# Fitting a minibinder to a bacterial penicillin-binding protein

The binder covers a broad surface of a bacterial penicillin-binding protein, where strands, a helix and several loops present aromatic side chains among acidic and basic ones. The binder has 78 residues, so any higher number belongs to the target. Its second helix lies across this surface, with the following loop and third helix alongside. All structures and binding effects here are computed predictions and may be mistaken.

Target: MTKFSVFALLYLLSLCTACTQQSTIDNSDAIDAQLVENAQKHGIPGQAVLVLHNSDILYRNAIGVTAIEDGVLVTPKTVFPVYSITKLFTITLAMQLQEEGKLDFSAPASQYVDNLPLSWRSIRIEQFLNHASGIPEYFDSNDFSRPFPASLDAVFAKLHKLPLVSAPGERTSYTNTNNLVIAAVLEVITDTPYRELLRQRIIEPLNLHETWLNLADVPEARLVKSYRAGAGQIEPALSISWPDYSIAHVGAYMTLDDLGKFMSALAHGRLVSKVELLRLWQPYRLANGATGFFANGWDYGEWGRWHEVSHDGGTKVRARILFDDNLDDHYIVVYLTNGNKDGVWSHTLVRSVQTIILPN

Starting binder: MSFFFFFDGDDEKSLRILVKEAAEETKKLKKSDDDDEETREKKYDIREMLKEIVKSVSGNPDFDEEVEEKIQEIMKML

Backbone model:
């Protein structure tokens, strides 16, 4: 008669303990309920959410509608504008070139690009990446009817007459022009147009077939209608005719799965080595000794034992990596939405999912 | 952090009030190299809120430098 091992008894007791420590609701069911609650509370038309633990899909679902008026359901194949999450491509390309020894983040951008405003000549690459350059914005955020400058050169020519808004390194001032400078630097170093560089180094190696860098190429039937908060009501988002060069900071369109592929490839060291990521995912130190908000272009935070790097975008989209000290254990949360009535920040929406999976 | 989980993110009056409240909450926190969990959670919430605000106000002509400068002062205390 084979004896029951002590190991089998301990295993059964472990399963019982795990069951009593977990709620009677599966984590997927709890996340579903949380997303429904958020949508009802904040008037969110559509949501698509992906949660990865290392390589495992812990959650992948979509709820709500692509447009309020027609009731077409959001699915994992729905295409979202990702707004400023687009910046992560520019940041990743810069990190690749630094790891290759072609770009030095401690060097001035003027070492690479010779037509920058004179007042910018001492500003280091890391100061642009960390939004601590002090350079002005190239558009009026209150009036998008005004034409944008026709080229990067025209942007720099326009801005040469404006003062810095702060001394380099003095404070965080989130400015889209920073990414235009980085894109110009990338183009000089590689002798390659930005969109082609992005395709060669990221889009094609990862097979990102559900990622578009031009609105005109997006299958219209799959594209969400975007919304914004307007005095306690939901309203259509502004239609902005971004210039071609703005792709350095805005204008990517992605599915949930393609953004997840990009984030997962990055966290696994496929685009930039894990050693280099850990070296670069350190928050910038401002001139007064304070910790800045960014780690070379990524929102940086710490939540419990987790390091957090992320970026948000327009309609309250967000992509986040939570990782341990060695990037050996990580979670990815991708939150895509077409807006909300209340203007609730994507951090709040992502944290409501994150705390279900990762009790602090 | 109940006072940070919901607000109208684009309202200038609301953002200035939130920065003022963050400054007041930060002054209440003990200066310590070894924060307890409650203090770490409060600092996390304040930092995340300030990060969202800086992205809303930077380069926006409706806001002057005062809001960003105040944010910087709070970050120094954290």
């Amino acid at each position: 008669m084979t004896k029951f091992s002590v190991f089998a008894l301990l295993y059964l007791l472990s399963l019982c303990t795990a069951c009593t420590q977990q709620s009677t609701i599966d984590n997927s069911d709890a996340i579903d309920a949380q997303l429904v609650e958020n949508a009802q509370k904040h008037g969110i038309p559509g949501q698509a959410v992906l949660v990865l633990h290392n390589s495992d899909i812990l959650y992948r679902n979509a709820i709500g509608v692509t447009a309020i008026e027609d009731g077409v359901l959001v699915t994992p194949k729905t295409v979202f504008p990702v707004y400023s999450i687009t910046k992560l491509f520019t940041i990743t390309l810069a990190m690749q070139l630094q790891e290759e020894g072609k770009l030095d983040f401690s060097a001035p951008a003027s070492q690479y690009v010779d037509n920058l405003p004179l007042s910018w000549r001492s500003i280091r690459i890391e100061q642009f990446l960390n939004h601590a350059s002090g350079i002005p914005e190239y558009f009026d955020s209150n009036d998008f009817s005004r034409p944008f400058p026709a080229s990067l050169d025209a942007v720099f020519a326009k801005l040469h007459k404006l003062p810095l808004v702060s001394a380099p390194g003095e404070r965080t001032s989130y400015t889209n022009t920073n990414n235009l400078v980085i894109a110009a630097v990338l183009e000089v170093i590689t002798d390659t147009p930005y969109r082609e560089l992005l395709r060669q180094r990221i889009i094609e190696p990862l097979n990102l077939h559900e990622t578009w860098l031009n609105l005109a190429d997006v299958p219209e039937a799959r594209l969400v209608k975007s919304y914004r908060a307007g005095a306690g009501q939901i309203e259509p988002a502004l239609s902005i005719s971004w210039p071609d060069y703005s792709i350095a900071h805005v204008g990517a369109y992605m599915t949930l799965d393609d953004l997840g592929k990009f984030m997962s490839a990055l966290a696994h060291g496929r685009l930039v080595s894990k050693v280099e990521l850990l070296r670069l995912w350190q928050p910038y130190r401002l001139a007064n000794g304070a910790t800045g908000f960014f780690a070379n272009g990524w929102d940086y935070g710490e939540w419990g034992r987790w390091h957090e790097v992320s970026h948000d975008g327009g309609t309250k989209v967000r992509a986040r990596i939570l990782f341990d000290d060695n990037l050996d254990d990580h979670y990815i949360v991708v939150y895509l939405t077409n807006g909300n009535k209340d203007g609730v920040w994507s951090h709040t929406l992502v944290r409501s999912v994150q705390t279900i999976i990762l009790p602090n | 952090m109940s006072f940070f989980f919901f607000f109208d993110g684009d309202d200038e009056k609301s953002l200035r009030i939130l920065v003022k409240e963050a400054a007041e909450e930060t002054k209440k926190l003990k200066k310590s190299d070894d924060d307890d969990e409650e203090t770490r959670e409060k600092k996390y919430d304040i930092r995340e809120m300030l990060k969202e605000i800086v992205k809303s106000v930077s380069g926006n002509p409706d806001f002057d430098e005062e809001v960003e400068e105040k944010i910087q002062e709070i970050m120094k205390m954290l």

Each candidate is made from the current lead, initially the starting binder, and compared with it.

## S2A

S2A leaves predicted binding essentially unchanged. Neither serine nor alanine keeps hold of the target from the binder's N-terminal loop, and the substitution is not retained.

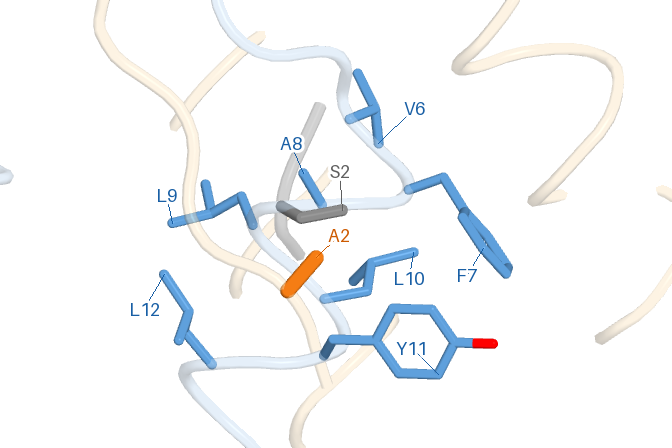
S2A with target residues V6 to L12, showing the old side chain in gray, the new one in orange and the target in blue. Only one of the repeated predictions is pictured each time, with dashes for its possible hydrogen bonds; the discussion ignores those that don't recur across predictions.

## M49F+E65Y+Q72E

With M49F+E65Y+Q72E, predicted binding is weaker. Binder F49 gains packing against target W345, while position 65 stays peripheral. On helix 3, E72 keeps glutamine's hydrogen bond to target N288 but no longer rests against R171 and L286, and binder K76 loses its bond to the N288 backbone. These losses may outweigh the gain, though no single substitution can be blamed.

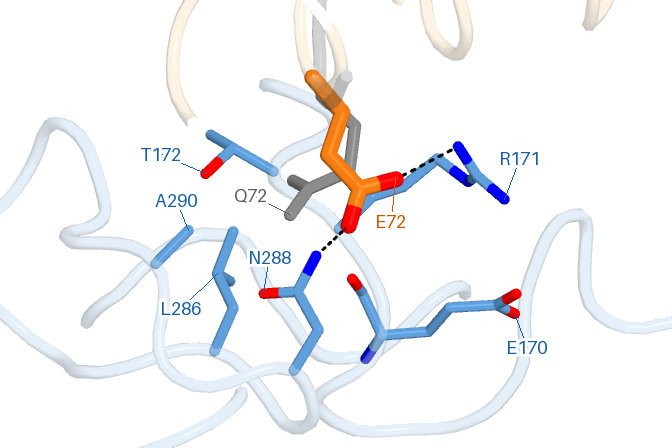
Q72E beside target R171, L286 and N288.

## E37Q+D45Q+M75I

E37Q+D45Q+M75I is predicted to bind far more weakly. In the current lead, binder D45 forms a salt bridge with target R351, M75 lies against F293, and E37 grazes N360. Removing that charge or introducing a branched side chain could be costly, but the candidate cannot be placed reliably, so its contacts offer no explanation.

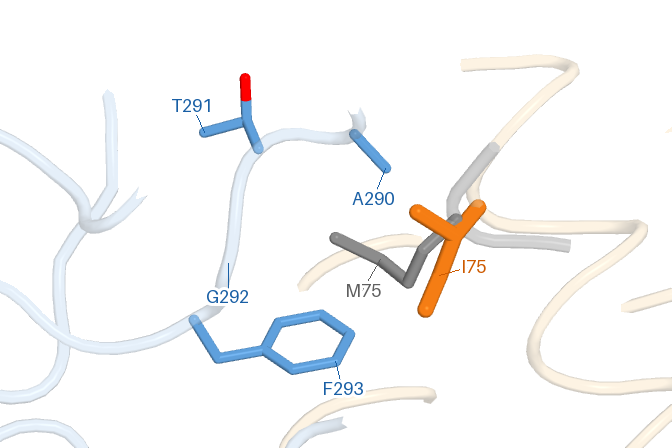
M75I beside target residues A290 to F293.

## E41N+L50R+Q72I

The predicted effect of E41N+L50R+Q72I is strongly negative. The binder gives up the acid that pairs with target R351, a leucine against F293 and the amide that bonds to N288. Again no dependable binding mode emerges, leaving the cause unresolved.

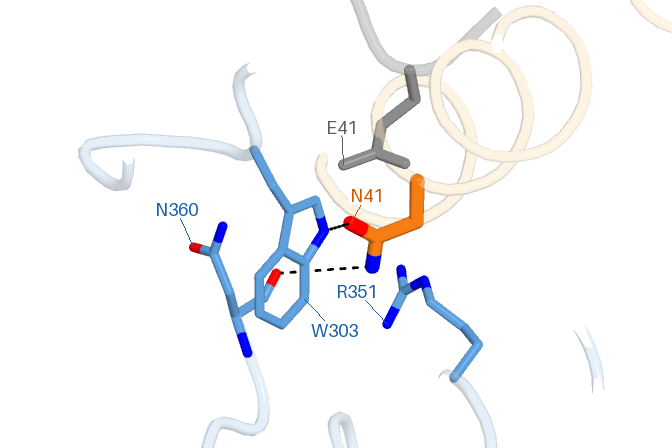
E41N with target W303, R351 and N360.

## N60Q

N60Q is expected to reduce affinity. In the binder loop after helix 2, asparagine hydrogen-bonds to target N142, whereas glutamine only brushes S141. Binder D62, E68 and K76 also lose hydrogen bonds, although Y44 gains one to target R320. The amide is the same, so the extra methylene probably puts it out of register.

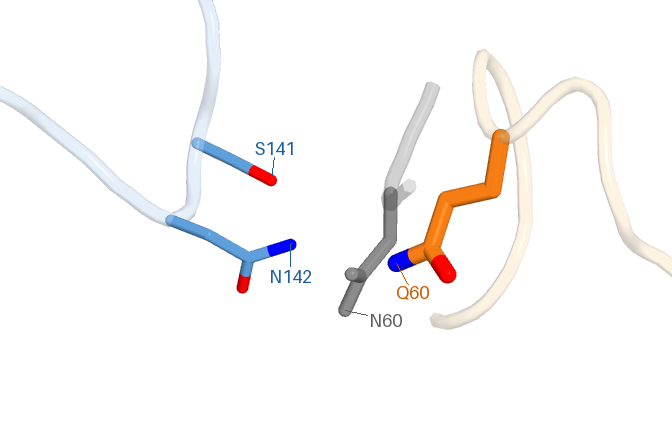
N60Q next to target S141 and N142.

## F6K

F6K makes no appreciable difference to predicted binding. The binder's phenylalanine only skims target V344. Lysine sits near the like charge of target K41, while binder D10 gains a salt bridge to K316. The effects may cancel, and the current lead stays.

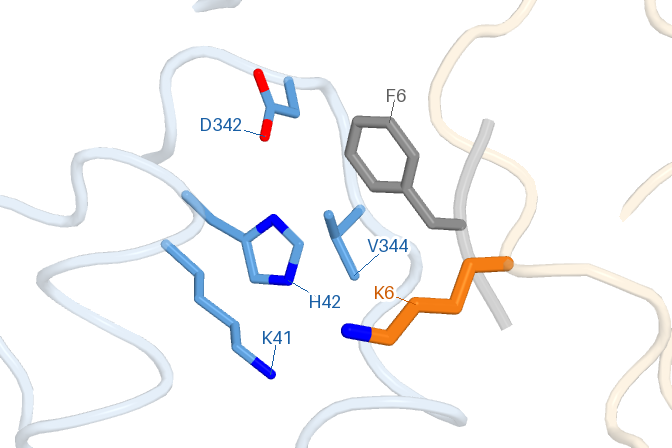
F6K near target K41, H42, D342 and V344.

## K51D+D62T+E68Y

Predicted binding is much weaker for K51D+D62T+E68Y. Binder K51 normally lies along target F293 and D299 and bonds to the Y300 backbone, while E68 engages R171 and S173. Neither replacement holds a stable contact. The binder docks differently, with position 62 leaving target N142 for the D342 to V344 loop, which suggests that the original polar contacts collectively help orient it.

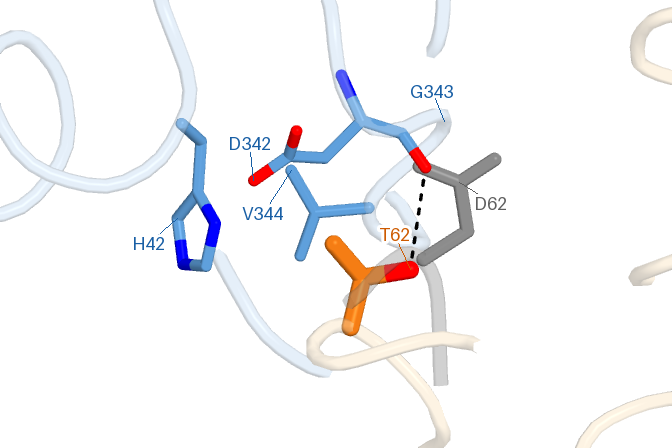
D62T with target H42, D342, G343 and V344, the old binder superimposed on the new pose.

## Y44L

Y44L is expected to reduce affinity sharply. This helix 2 tyrosine nestles among target E302, W303, E308, H347 and R351 and hydrogen-bonds to E308. Leucine reaches only E302, the binder shifts, and its E41 loses the salt bridge to R351. Hydrophobicity alone seems insufficient where a broad ring with a polar tip fits.

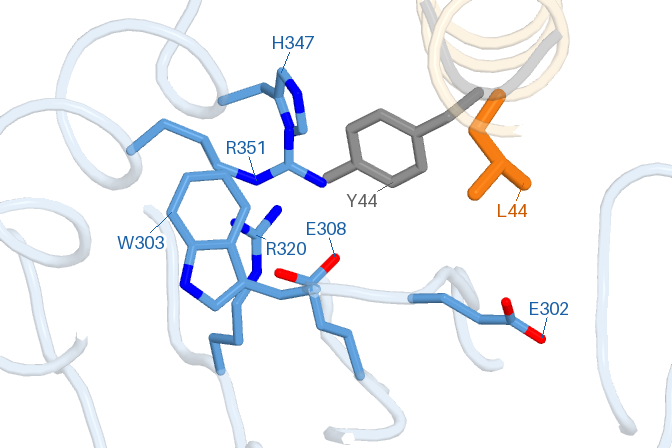
Y44L among target E302, W303, E308, H347 and R351.

## E65Y

On its own, E65Y has a neutral predicted effect. The helix 3 tyrosine settles against target V165 and R171, which glutamate hardly reaches, but the added contact brings no benefit and is not kept. This points toward M49F or Q72E, or the combination, as the source of the earlier decline.

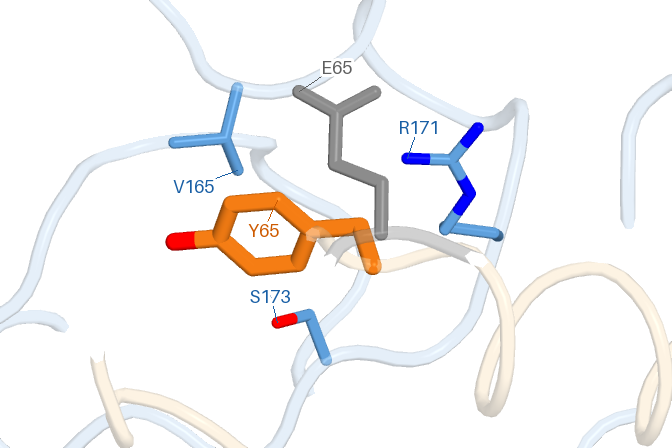
E65Y beside target V165, R171 and S173.

## F7R

F7R is predicted to bind about as tightly as the current lead, which stays. The binder's loop phenylalanine grazes target D342, G343 and W345, and arginine grazes only G343, so there is apparently little to lose.

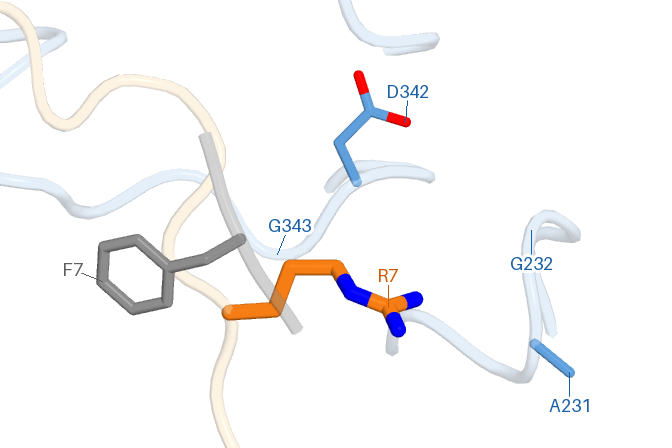
F7R with target A231, G232, D342 and G343, the old binder superimposed on the new pose.

## E41H

E41H weakens predicted binding. Histidine leans on target W303 but forfeits glutamate's salt bridge to R351 and hydrogen bond to N360. The binder shifts, gaining a bridge from E48 to target R320 while its K51 and E68 lose contacts. A carboxylate seems better suited to this arginine-bearing patch.

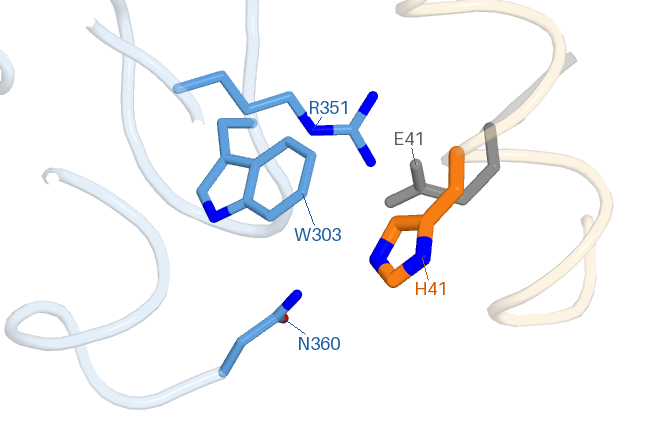
E41H with target W303, R351 and N360.

## I53V+V54N+Q72H

I53V+V54N+Q72H strengthens predicted binding and becomes the current lead. Binder V53 sits against target W345, which isoleucine scarcely meets, and L18 on helix 1 joins it. N54 trades valine's packing on target T172 for a hydrogen bond to its backbone, while staying against F293. H72 also bonds to that backbone, keeping R171 but leaving L286 and N288. Satisfying backbone polar groups plausibly helps, but the credit cannot be divided among the substitutions.

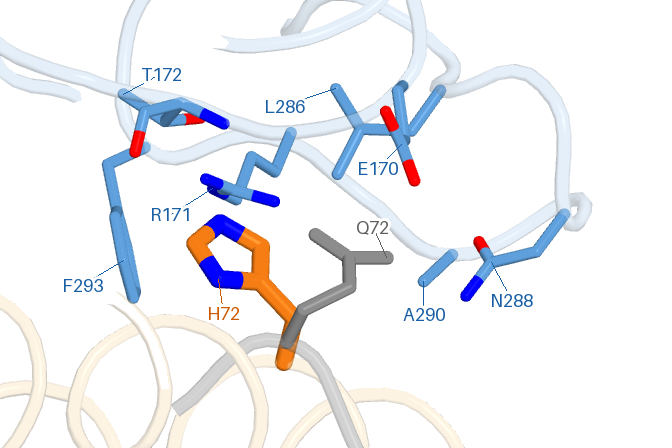
Q72H among target R171, T172, L286, N288 and F293.

## F5H+Y44I+E68Y

For F5H+Y44I+E68Y, predicted binding is far weaker. Binder position 5 lets go of target W345 and H347, and I44 only skims the tyrosine's site. Y68 still touches target R171 and S173, but without glutamate's salt bridge and hydrogen bond. Binder V53 also leaves W345. The result echoes Y44L, although all three substitutions may contribute.

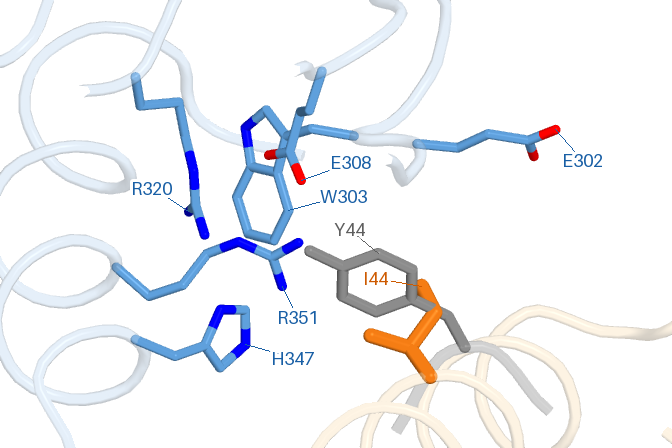
Y44I among target E302, W303, E308, H347 and R351.

## Y44D+S58A+P61A

Y44D+S58A+P61A has a large negative predicted effect. Aspartate leaves the tyrosine's site mostly empty and brings negative charge toward target E302 and E308. In the binder loop, A58 lacks the hydroxyl that bonds to the target Y174 backbone, and A61 loses proline's contact with N142. Binder V53, D62 and H72 lose contacts too, so the damage looks distributed.

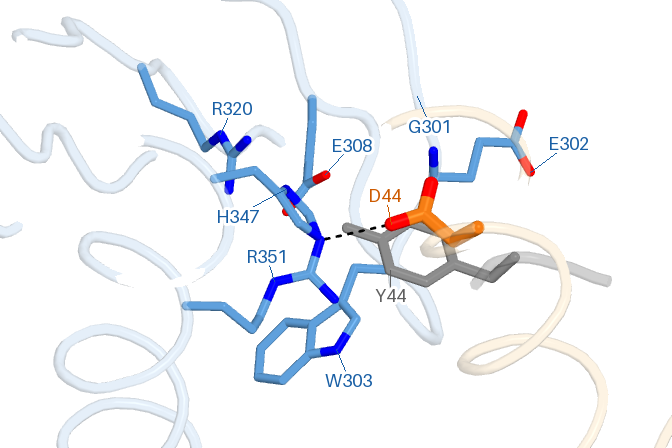
Y44D with target E302, W303, E308, R320 and R351.

## V53W

V53W is predicted to bind more tightly and is carried forward as the current lead. Like valine, the binder's tryptophan rests on target W345, but it offers a much broader face. The N-terminal loop engages as well: binder D8 meets target V344, and the G9 backbone hydrogen-bonds to the D342 backbone and to W345. The larger ring may help organize this corner, apparently outweighing the contact lost between binder L50 and target F293.

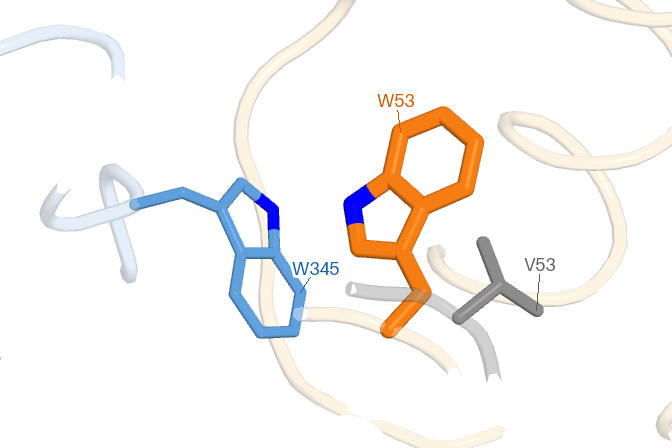
V53W against target W345.

## M49I+E68L+E69D

M49I+E68L+E69D is expected to reduce affinity greatly. Binder I49 loses most of methionine's contact with target W345 and H347. L68 touches target R171 but cannot pair with its charge or bond to S173. The binder shifts, and its D8 and G9 contacts disappear. A salt bridge from D69 to R171 and new hydrogen bonds from binder N54 and S58 evidently do not compensate.

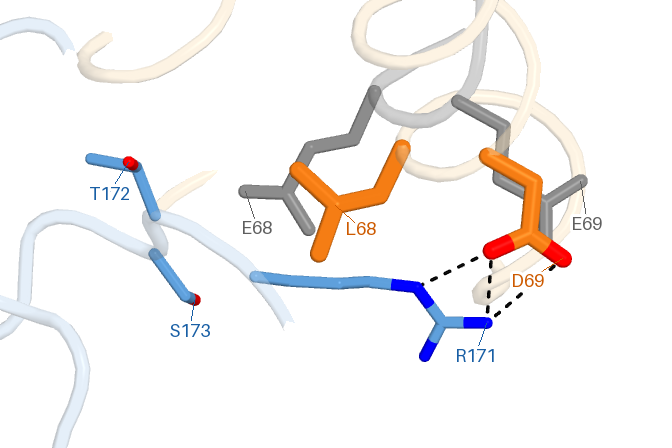
E68L+E69D beside target R171, T172 and S173.

## M1Q+L18V+E48R

With M1Q+L18V+E48R, predicted binding is much weaker. Binder position 1 stays free of the target, while the shorter V18 no longer reaches W345. R48 exchanges glutamate's bridge to target R320 for bridges to D299 and E308, but sits close to the positive R318 and R320. The binder's D8 and G9 contacts vanish again. Repulsion, a loosened hold on W345, or both could be responsible.

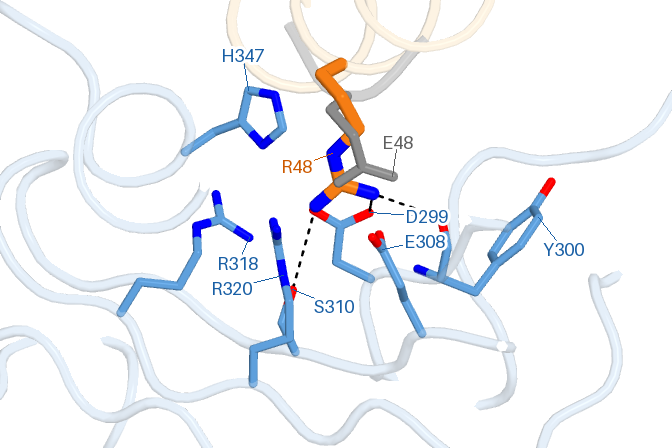
E48R among target D299, E308, R318, R320 and H347.

## The resulting design: I53W+V54N+Q72H

The best design overall carries I53W+V54N+Q72H. It is predicted to bind more tightly than the starting binder, with a confidently modelled interface.

Final binder: MSFFFFFDGDDEKSLRILVKEAAEETKKLKKSDDDDEETREKKYDIREMLKEWNKSVSGNPDFDEEVEEKIHEIMKML

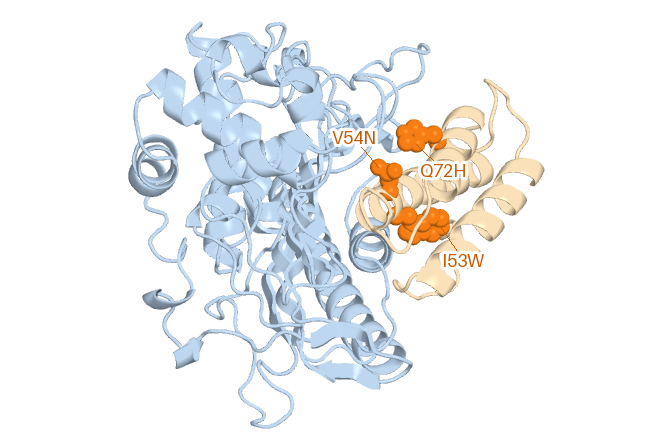
The final complex, with the target pale blue, the binder pale orange and the I53W+V54N+Q72H side chains as orange spheres.

## What this target wants from a binder

The predictions favor an interface carried by helix 2, with tyrosine at binder position 44 in the site lined by target W303, E308 and H347, and tryptophan at 53 against W345. They also favor glutamate at 41 for target R351 and the short amide of asparagine at 60 for N142. Single substitutions support each of these choices.

Combined substitutions suggest, less firmly, hydrophobic L18 and M49 around target W345, hydrogen-bonding N54 and H72 at the T172 backbone, lysine at 51, and acids at 45 and 68 facing R351 and R171. Binder E52 and K55 complement the target's charged center, but are untested.

The models argue against shrinking Y44, lengthening N60 or trading away established salt bridges. Extra contact alone is no guarantee of stronger predicted binding, as E65Y shows, and a new charge is best judged against all of its neighbors.